# Substitutions in a minibinder against a Rathayibacter antitoxin-domain protein

The target is the antitoxin Xre/MbcA/ParS-like toxin-binding domain-containing protein from Rathayibacter.

Target sequence: MASTEVAVEIPAVSDASPSRRRPAVPAESAIQARVALLIDSLGSGAELARLLDVHRGQPSQWSKGNEQPAPRTIQLLLDLDYVMAKARQAWSGRAAIDWLTGSCALLDGARPIDVLKASGSTPVVQALDVAMA

Starting binder sequence: MTLEELWKEYRRVSLRIRAADYTEADWEYAVKAVDAIKKYAKENGLDPYDIKKEFEEKHGVKDLYL

This is the structural model for those sequences.
Amino acid sequence: MASTEVAVEIPAVSDASPSRRRPAVPAESAIQARVALLIDSLGSGAELARLLDVHRGQPSQWSKGNEQPAPRTIQLLLDLDYVMAKARQAWSGRAAIDWLTGSCALLDGARPIDVLKASGSTPVVQALDVAMA
Amino acid sequence: MTLEELWKEYRRVSLRIRAADYTEADWEYAVKAVDAIKKYAKENGLDPYDIKKEFEEKHGVKDLYL
């Protein structure tokens, strides 16, 4: 591939500064295990890929340990794992998917999966608790 | 910067994240780098995964996060 100019706004490098608190990143084996469980709950790696907006083959590669997700995708995986675990207490995997991808009145008409991506799990879990009650 | 330079810098930062030896700024850089790669791919009708695989093949690496 020939070099292609890309305009990117990159944060200032802080390598020369004292380290700030770093976010926890799960071990690679824990990510593999969580991905495998999500694939099983959702029915396919392709379904997980659609929820995460990644290439359809990536989840299977993650579950095998052949590739790793990008940092933001790791965070979304953790949030999704939490939400799915709660939803599966009362619903099938299909029902959980339908809820995540449908319009949710408690979220002002937004899809829970989009709120999860934008705001994390807290508002989604609150809406889920109501929906499951 | 060029896409190739972005991938090279992103890989360097990603390896620090993988080694659990990184700062919040490294995380933010990695997030923005992926966003820029995906934006480039969308604007050019490409799949970001294909661009990743092309870079990995060209440079003989297997360890890009995407």

Every structure and every change in binding described here is predicted, and none is measured.

## Arg18Met and Glu54Ala

The starting binder is the first incumbent, the design to beat. Its Arg18, in helix 1, forms a salt bridge with target Glu28, while Glu54, in helix 3, rests against target Met1 and hydrogen-bonds to its backbone. Basically, Arg18Met with Glu54Ala pushes predicted binding sharply downward.

The binder shifts, leaving Met18 grazing target Ile74 and Ala54 grazing target Met1, and it loses contacts with target Pro11, Arg22 and Pro23. Removing two polar links together may unsettle the arrangement, but neither substitution can be blamed alone.

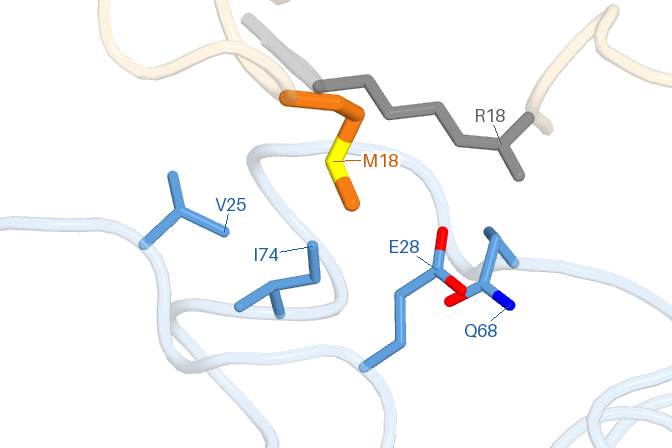
Arg18Met near target Val25, Glu28, Gln68 and Ile74, with the old side chain gray, the new one orange and target residues blue. Only one of the repeated predictions is pictured each time, with dashes for its possible hydrogen bonds; the text follows the consensus of the predictions, so the two can differ.

## Trp27Val and Lys58Val

Binder Trp27, in helix 2, lies against target Pro23, Val25, Pro71 and Gln75; Lys58, in helix 3, has no stable partner. Against the target, Trp27Val with Lys58Val makes for a far worse predicted binder.

No reliable binding arrangement emerges. Valine is probably too small to cover the surface that tryptophan spans, although Lys58Val may contribute.

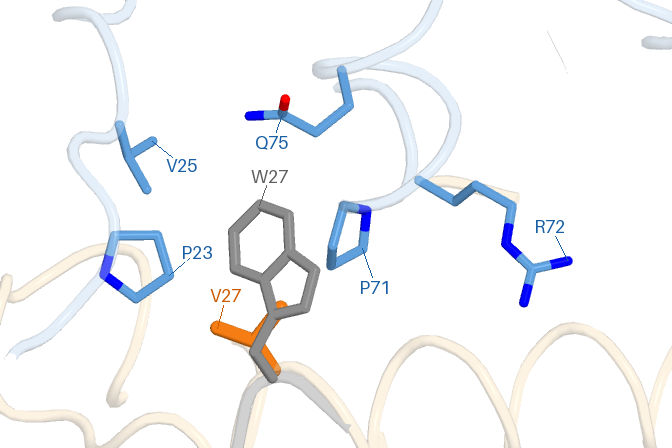
Trp27Val, overlaid on the earlier pose, near target Pro23, Val25, Pro71 and Gln75.

## Glu24Gln and Tyr65Asn

Binder Glu24, in helix 2, brushes target Arg21, and Tyr65, in the tail, contacts target Gln68 and Pro69. Per the prediction, Glu24Gln with Tyr65Asn appears to compromise binding.

Gln24 skims target Arg20 through Pro23, and Asn65 keeps only Gln68. The binder moves, gaining a backbone hydrogen bond from Ala20 to target Arg22 but losing contacts with target Glu28 and Val6. Losing the ring against proline is one plausible cost.

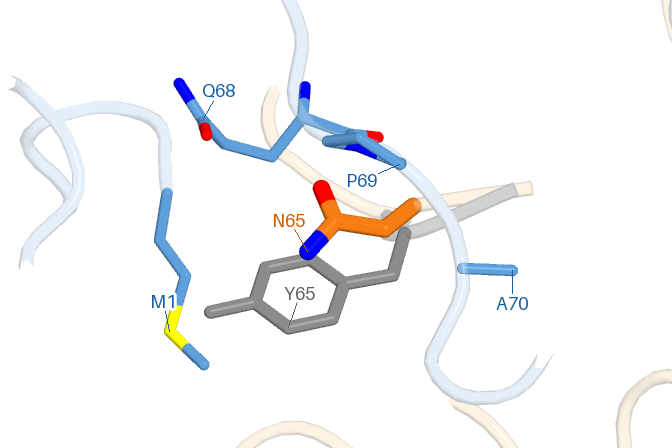
Tyr65Asn near target Gln68, Pro69 and Ala70, with the old binder overlaid on the new pose.

## Thr2Ala

Thr2, in the binder's opening loop, sits against target Thr4. Relative to the incumbent, Thr2Ala seems to leave modelled complex formation unaffected, and it is not kept.

Ala2 makes only glancing contact with target Thr4, Glu5 and Val6, suggesting that threonine's packing contributes little.

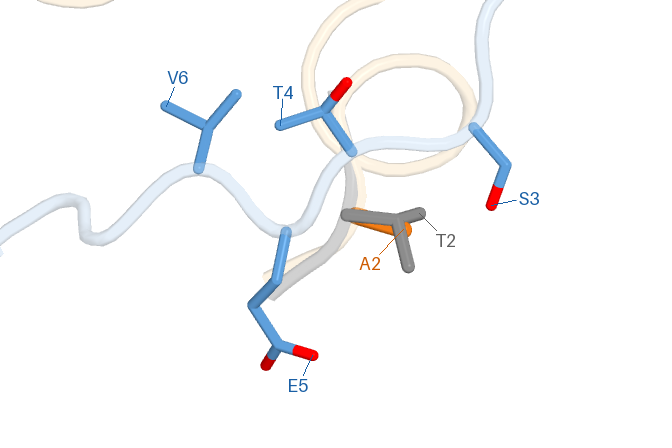
Thr2Ala beside target Ser3, Thr4, Glu5 and Val6.

## Asp35Lys and Leu64Ser

Binder Asp35, in helix 2, makes a salt bridge with target Arg72, and Leu64, in the tail, just reaches target Gln68. Against the target, the Asp35Lys and Leu64Ser variant is predicted to perform far worse than the incumbent.

The binder cannot be placed with confidence. Lysine would turn attraction to Arg72 into repulsion, a likely penalty, though Leu64Ser could also matter.

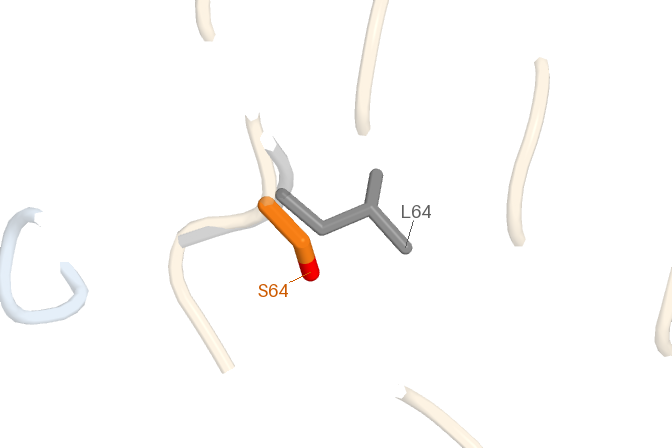
Leu64Ser, with no target residue close enough to draw.

## Tyr49Lys and Glu54Gly

In binder helix 3, Tyr49 nestles against target His55, Gln58 and Glu67, hydrogen-bonding to the last, while Glu54 holds target Met1. After Tyr49Lys and Glu54Gly, the predicted affinity for the target is much lower.

The complex is too uncertain to assign contacts. Lysine could in principle pair with Glu67, but it lacks tyrosine's flat packing face, and glycine may weaken the helix.

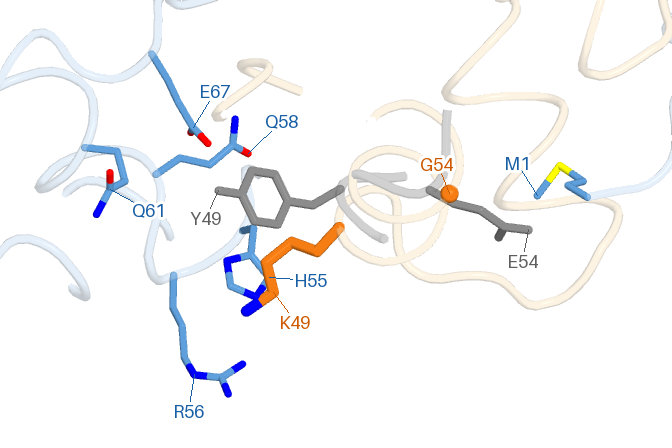
Tyr49Lys and Glu54Gly, overlaid on the earlier pose, near target Met1, His55, Gln58 and Glu67.

## Tyr65Phe and Leu66Lys

In the binder's tail, Tyr65 lies on target Gln68 and Pro69, and Leu66 forms backbone hydrogen bonds with target Gln68 and Ala70. Basically, Tyr65Phe with Leu66Lys drives computed binding steeply downward.

No dependable pose results. Phenylalanine keeps the ring and lysine keeps the backbone groups, so the earlier contacts do not readily explain the drop.

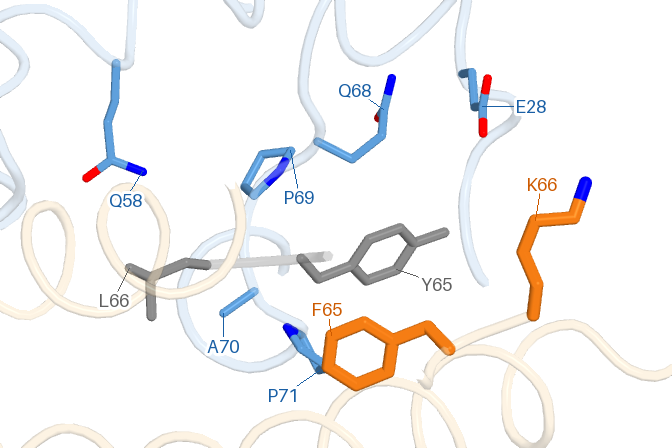
Tyr65Phe and Leu66Lys, overlaid on the earlier pose, near target Gln68, Pro69 and Ala70.

## Trp7Leu and Ala20Gly

Neither Trp7, in binder helix 1, nor Ala20, in the following loop, touches the target consistently. Trp7Leu with Ala20Gly makes for a better predicted binder, and this design becomes the incumbent.

The new residues also lack steady contacts. Binder Arg18 gains packing against target Gln68 and loses its bridge to target Glu28. This does not clearly explain the gain, which may reflect altered helix packing or a more flexible loop.

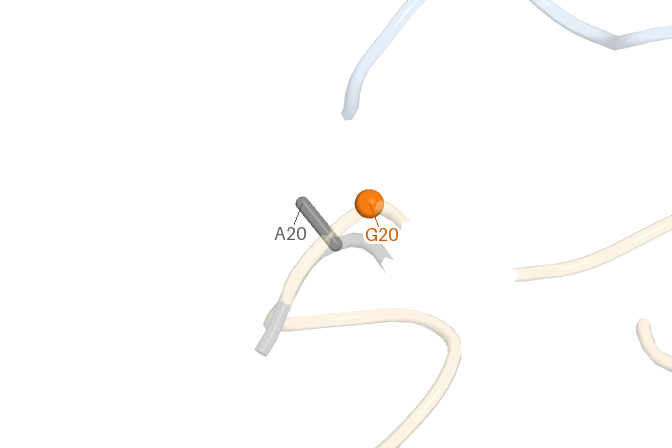
Ala20Gly, with no target residue near enough to show.

## Tyr10Leu and Lys32His

Binder Tyr10, in helix 1, grazes target Ala70 and Pro71, while Lys32, in helix 2, leans on target Pro11. Per the calculation, Tyr10Leu with Lys32His appears to weaken binding.

Leu10 has no steady contact, and His32 only skims target Ile10 and Pro11. The lost packing may outweigh the salt bridges gained from binder Arg18 and Glu24 to target Glu28 and Arg20, respectively.

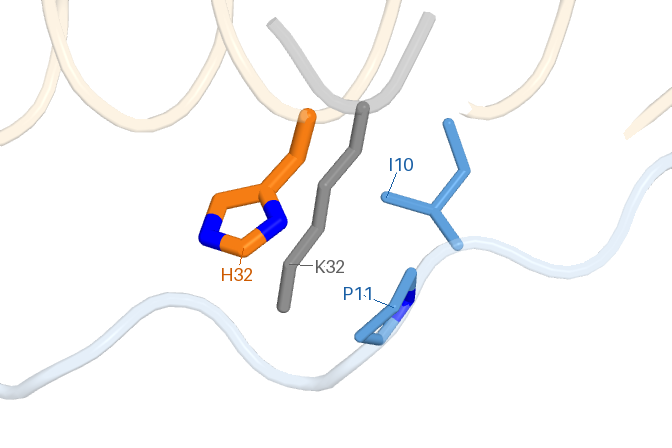
Lys32His beside target Ile10 and Pro11.

## Trp27Leu and Tyr49His

Binder Trp27 now contacts target Arg22, Pro71 and Gln75, and Tyr49 still meets target His55, Gln58 and Glu67. Relative to the incumbent, Trp27Leu with Tyr49His seems to strongly disfavor modelled complex formation.

The binder's placement is unresolved. Leucine has no aromatic face and histidine has less reach than tyrosine, so either patch may suffer.

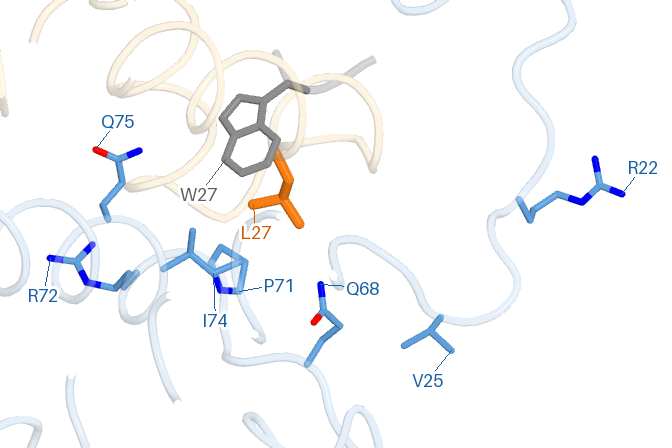
Trp27Leu near target Arg22, Pro71, Arg72 and Gln75.

## Ala36Glu and Tyr49Arg

Binder Ala36, in helix 2, lightly touches target Val6 and Val8, while Tyr49 hydrogen-bonds to target Glu67. The Ala36Glu and Tyr49Arg variant is expected to perform far worse against the target than the incumbent.

No convincing complex is obtained. Glutamate would bring charge beside two nonpolar valines, and arginine may fit tyrosine's site poorly.

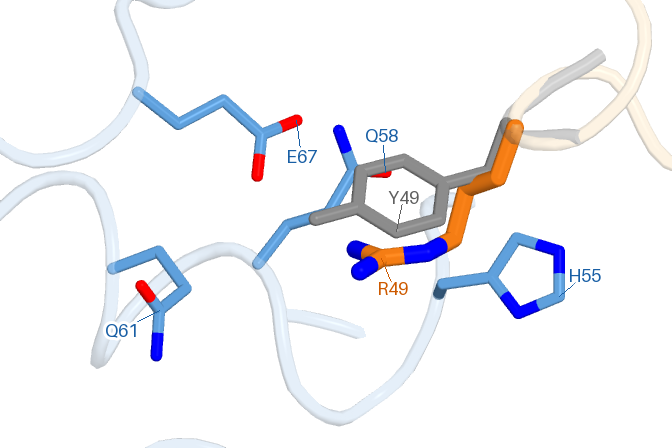
Tyr49Arg near target His55, Gln58, Gln61 and Glu67.

## Tyr22Leu and Leu66Asn

Binder Tyr22, in the loop after helix 1, rests on target Arg22 and hydrogen-bonds to the backbone of target Pro23. Binder Leu66 now only brushes target Gln58 and Ala70. After Tyr22Leu and Leu66Asn, the computed affinity is far lower.

The pose is unreliable. Leucine's side chain cannot supply the hydrogen bond, a plausible cost, but this is also another steep loss involving replacement of Leu66.

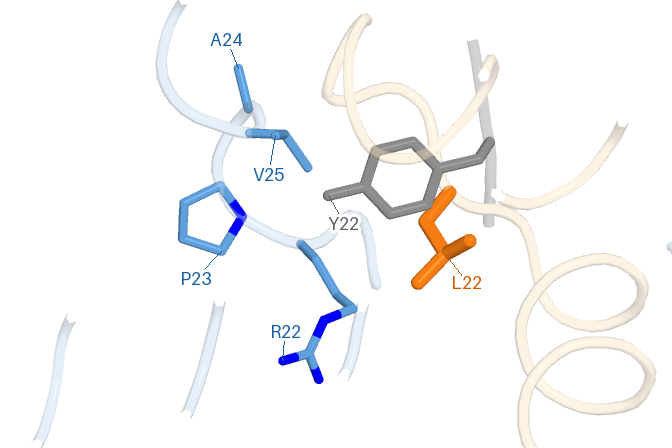
Tyr22Leu, overlaid on the earlier pose, beside target Arg22, Pro23, Ala24 and Val25.

## Ala36Leu and Tyr49Lys

Binder Ala36 just reaches target Val6 and Val8, and Tyr49 covers target His55, Gln58 and Glu67. Basically, Ala36Leu with Tyr49Lys sends predicted binding far downward.

Again no trustworthy pose appears. Tyr49Lys has now fared badly with two different partners, which points toward the lost tyrosine, although leucine might crowd the valines.

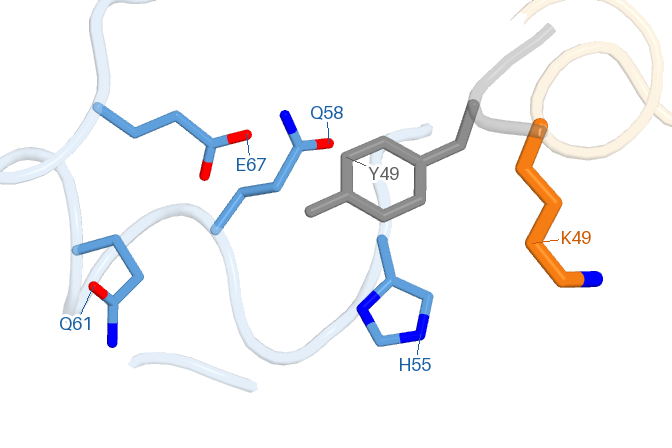
Tyr49Lys near target His55, Gln58, Gln61 and Glu67.

## Met1Val and Val31Asp

The binder's Met1 pairs backbone to backbone with target Val6 and touches target Ile10; its Val31, in helix 2, lies against target Arg72. Met1Val with Val31Asp makes for an essentially unchanged predicted binder, so the incumbent stays.

Val1 keeps the backbone bond but loses Ile10. Asp31 forms a salt bridge with target Arg22 and a backbone hydrogen bond to Arg72. Binder Ser14 gains contact with target Pro71, and binder Arg18 with target Glu28 and Gln68. The cost of stripping water from polar groups may offset these gains.

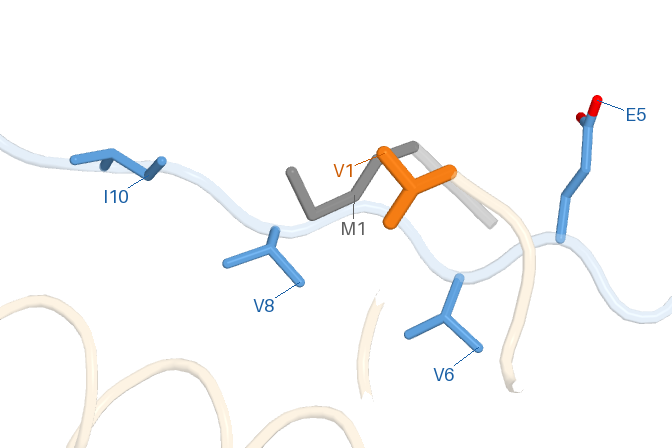
Met1Val beside target Glu5, Val6, Val8 and Ile10.

## Tyr29Lys

Binder Tyr29, in helix 2, rests against target Ile10. Per the prediction, Tyr29Lys appears to boost binding, and it joins Trp7Leu and Ala20Gly in the incumbent.

Lys29 still contacts Ile10, presumably through its hydrocarbon stem, so a ring seems unnecessary here. Binder Asp21 gains a salt bridge with target Arg21, while binder Arg18 stops packing against target Gln68. The gain belongs to this single substitution, though its mechanism may be indirect.

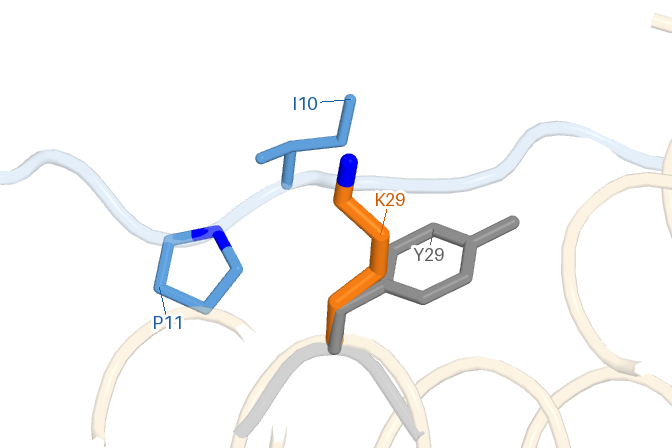
Tyr29Lys beside target Ile10 and Pro11.

## Arg18Met and Trp27Phe

Binder Arg18 now lies against target Val25 and Ile74 and bridges to Glu28, while binder Trp27 covers target Arg22, Pro71, Arg72 and Gln75. Relative to the incumbent, Arg18Met with Trp27Phe seems to favor modelled complex formation, and both are carried forward.

Met18 settles against target Pro71 and Ile74, and Phe27 retains Pro71, Arg72 and Gln75. Binder Ala36 gains packing with target Val8 and binder Lys38 bridges to target Asp53, while binder Thr23 loses target Ser19.

A flexible nonpolar chain and a compact ring plausibly suit the surface around Pro71, though their contributions cannot be separated. Arg18Met fared badly alongside Glu54Ala in the starting binder, so a losing pair need not condemn both members.

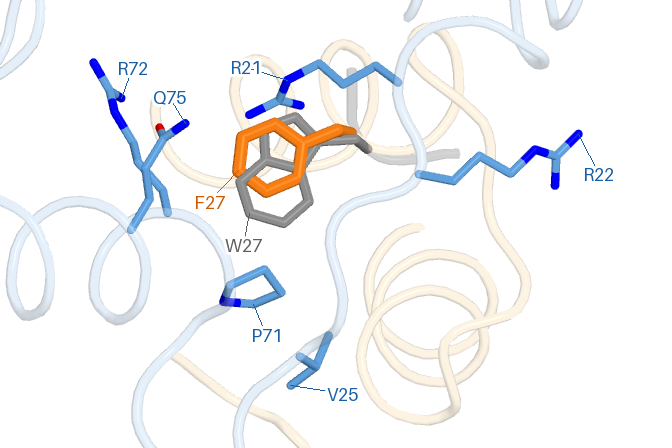
Trp27Phe near target Arg22, Pro71, Arg72 and Gln75.

## Thr2Leu

Binder Thr2 now touches target Ser3. Against the target, the Thr2Leu variant is predicted to perform on par with the incumbent, which is retained.

Leu2 finds no steady partner. Binder Met1 loses its backbone bond to target Val6, and binder Lys29 and Lys32 lose their packing with target Ile10 and Pro11. This edge of the interface apparently tolerates some rearrangement.

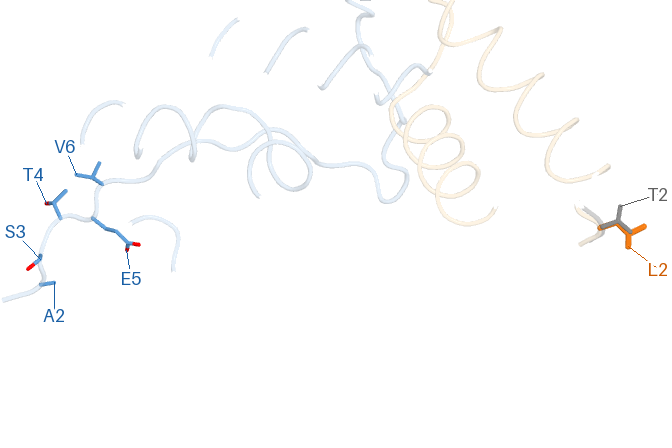
Thr2Leu beside target Ala2 through Val6.

## Met18Val and Tyr49Asn

Binder Met18 contacts target Pro71 and Ile74, and Tyr49 remains against target His55, Gln58 and Glu67. After Met18Val and Tyr49Asn, the expected affinity is much lower.

No clear binding mode is found. Both replacements are shorter and may fail to reach their partners, and valine is also less suited to a helix.

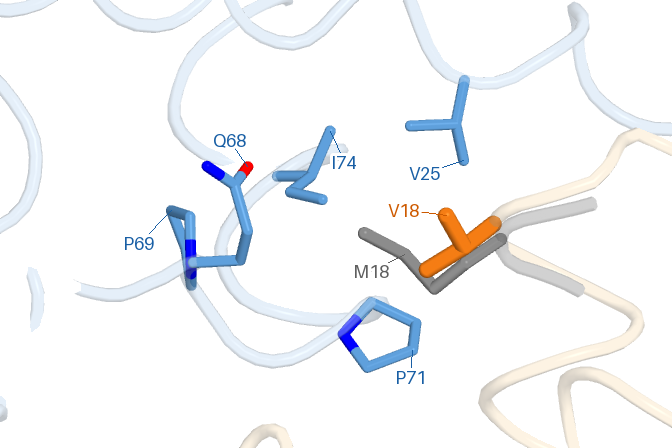
Met18Val near target Val25, Gln68, Pro71 and Ile74.

## Phe27Arg and Tyr49Ala

Binder Phe27 lies on target Pro71, Arg72 and Gln75, while Tyr49 supplies packing and a hydrogen bond at target Glu67. Basically, Phe27Arg with Tyr49Ala pushes computed binding sharply downward.

The complex cannot be modelled confidently. Arginine would put positive charge beside target Arg72, and alanine removes both ring and hydroxyl; either could be costly.

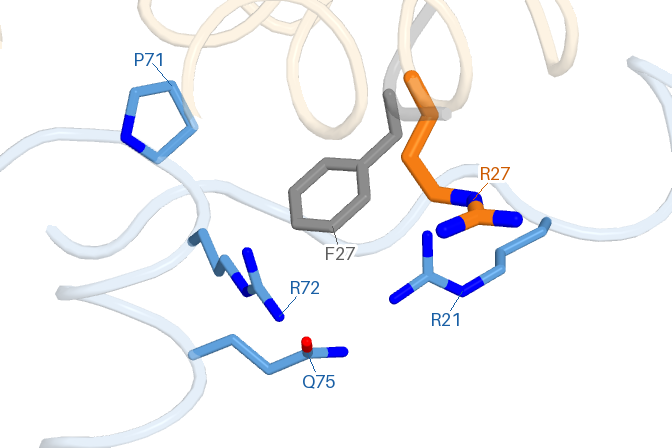
Phe27Arg, overlaid on the earlier pose, near target Arg21, Pro71, Arg72 and Gln75.

## Trp7Leu, Arg18Met, Ala20Gly, Trp27Phe and Tyr29Lys together

The best design overall carries these five substitutions. Its predicted binding is far better than the starting binder's, and its interface is modelled with confidence.

Final binder sequence: MTLEELLKEYRRVSLRIMAGDYTEADFEKAVKAVDAIKKYAKENGLDPYDIKKEFEEKHGVKDLYL

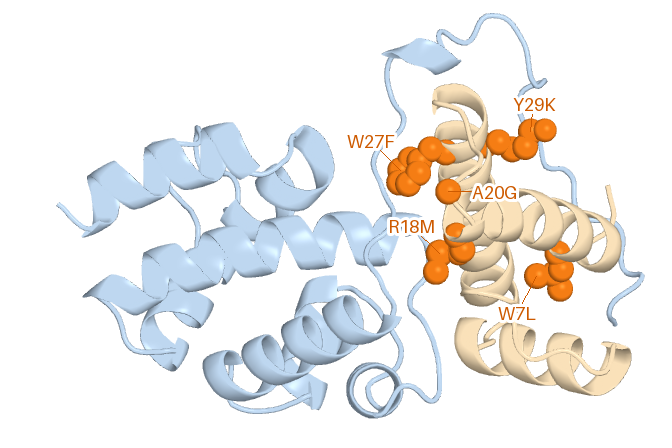
The whole final complex, with the target pale blue, the binder pale orange and side chains that differ from the start as orange spheres.

## What this target wants from a binder

The predictions favor nonpolar coverage of target Pro71, Arg72, Ile74 and Gln75, supplied by binder Ile17, Met18, Phe27 and Val31, with Ser14 alongside. Position 27 appears to want an aromatic ring. They also favor binder Tyr49 against target His55, Gln58 and Glu67: every design replacing it fares far worse, although each carries a second substitution.

Supporting polar links run from binder Tyr22 to the backbone of target Pro23, from binder Lys38 to target Asp53, and from binder Lys53 to target Glu67. The target's nonpolar Val6, Val8, Ile10 and Pro11 meet binder Met1, Leu6, Lys29, Lys32, Ala36 and Tyr40. Lysine is preferred over tyrosine at position 29, while position 2 tolerates alanine or leucine.

On the less certain evidence of paired substitutions, the predictions discourage reversing the charge of binder Asp35, enlarging Ala36, or replacing Tyr22, Glu54, Tyr65 or Leu66. Extra salt bridges alone do not guarantee better predicted binding.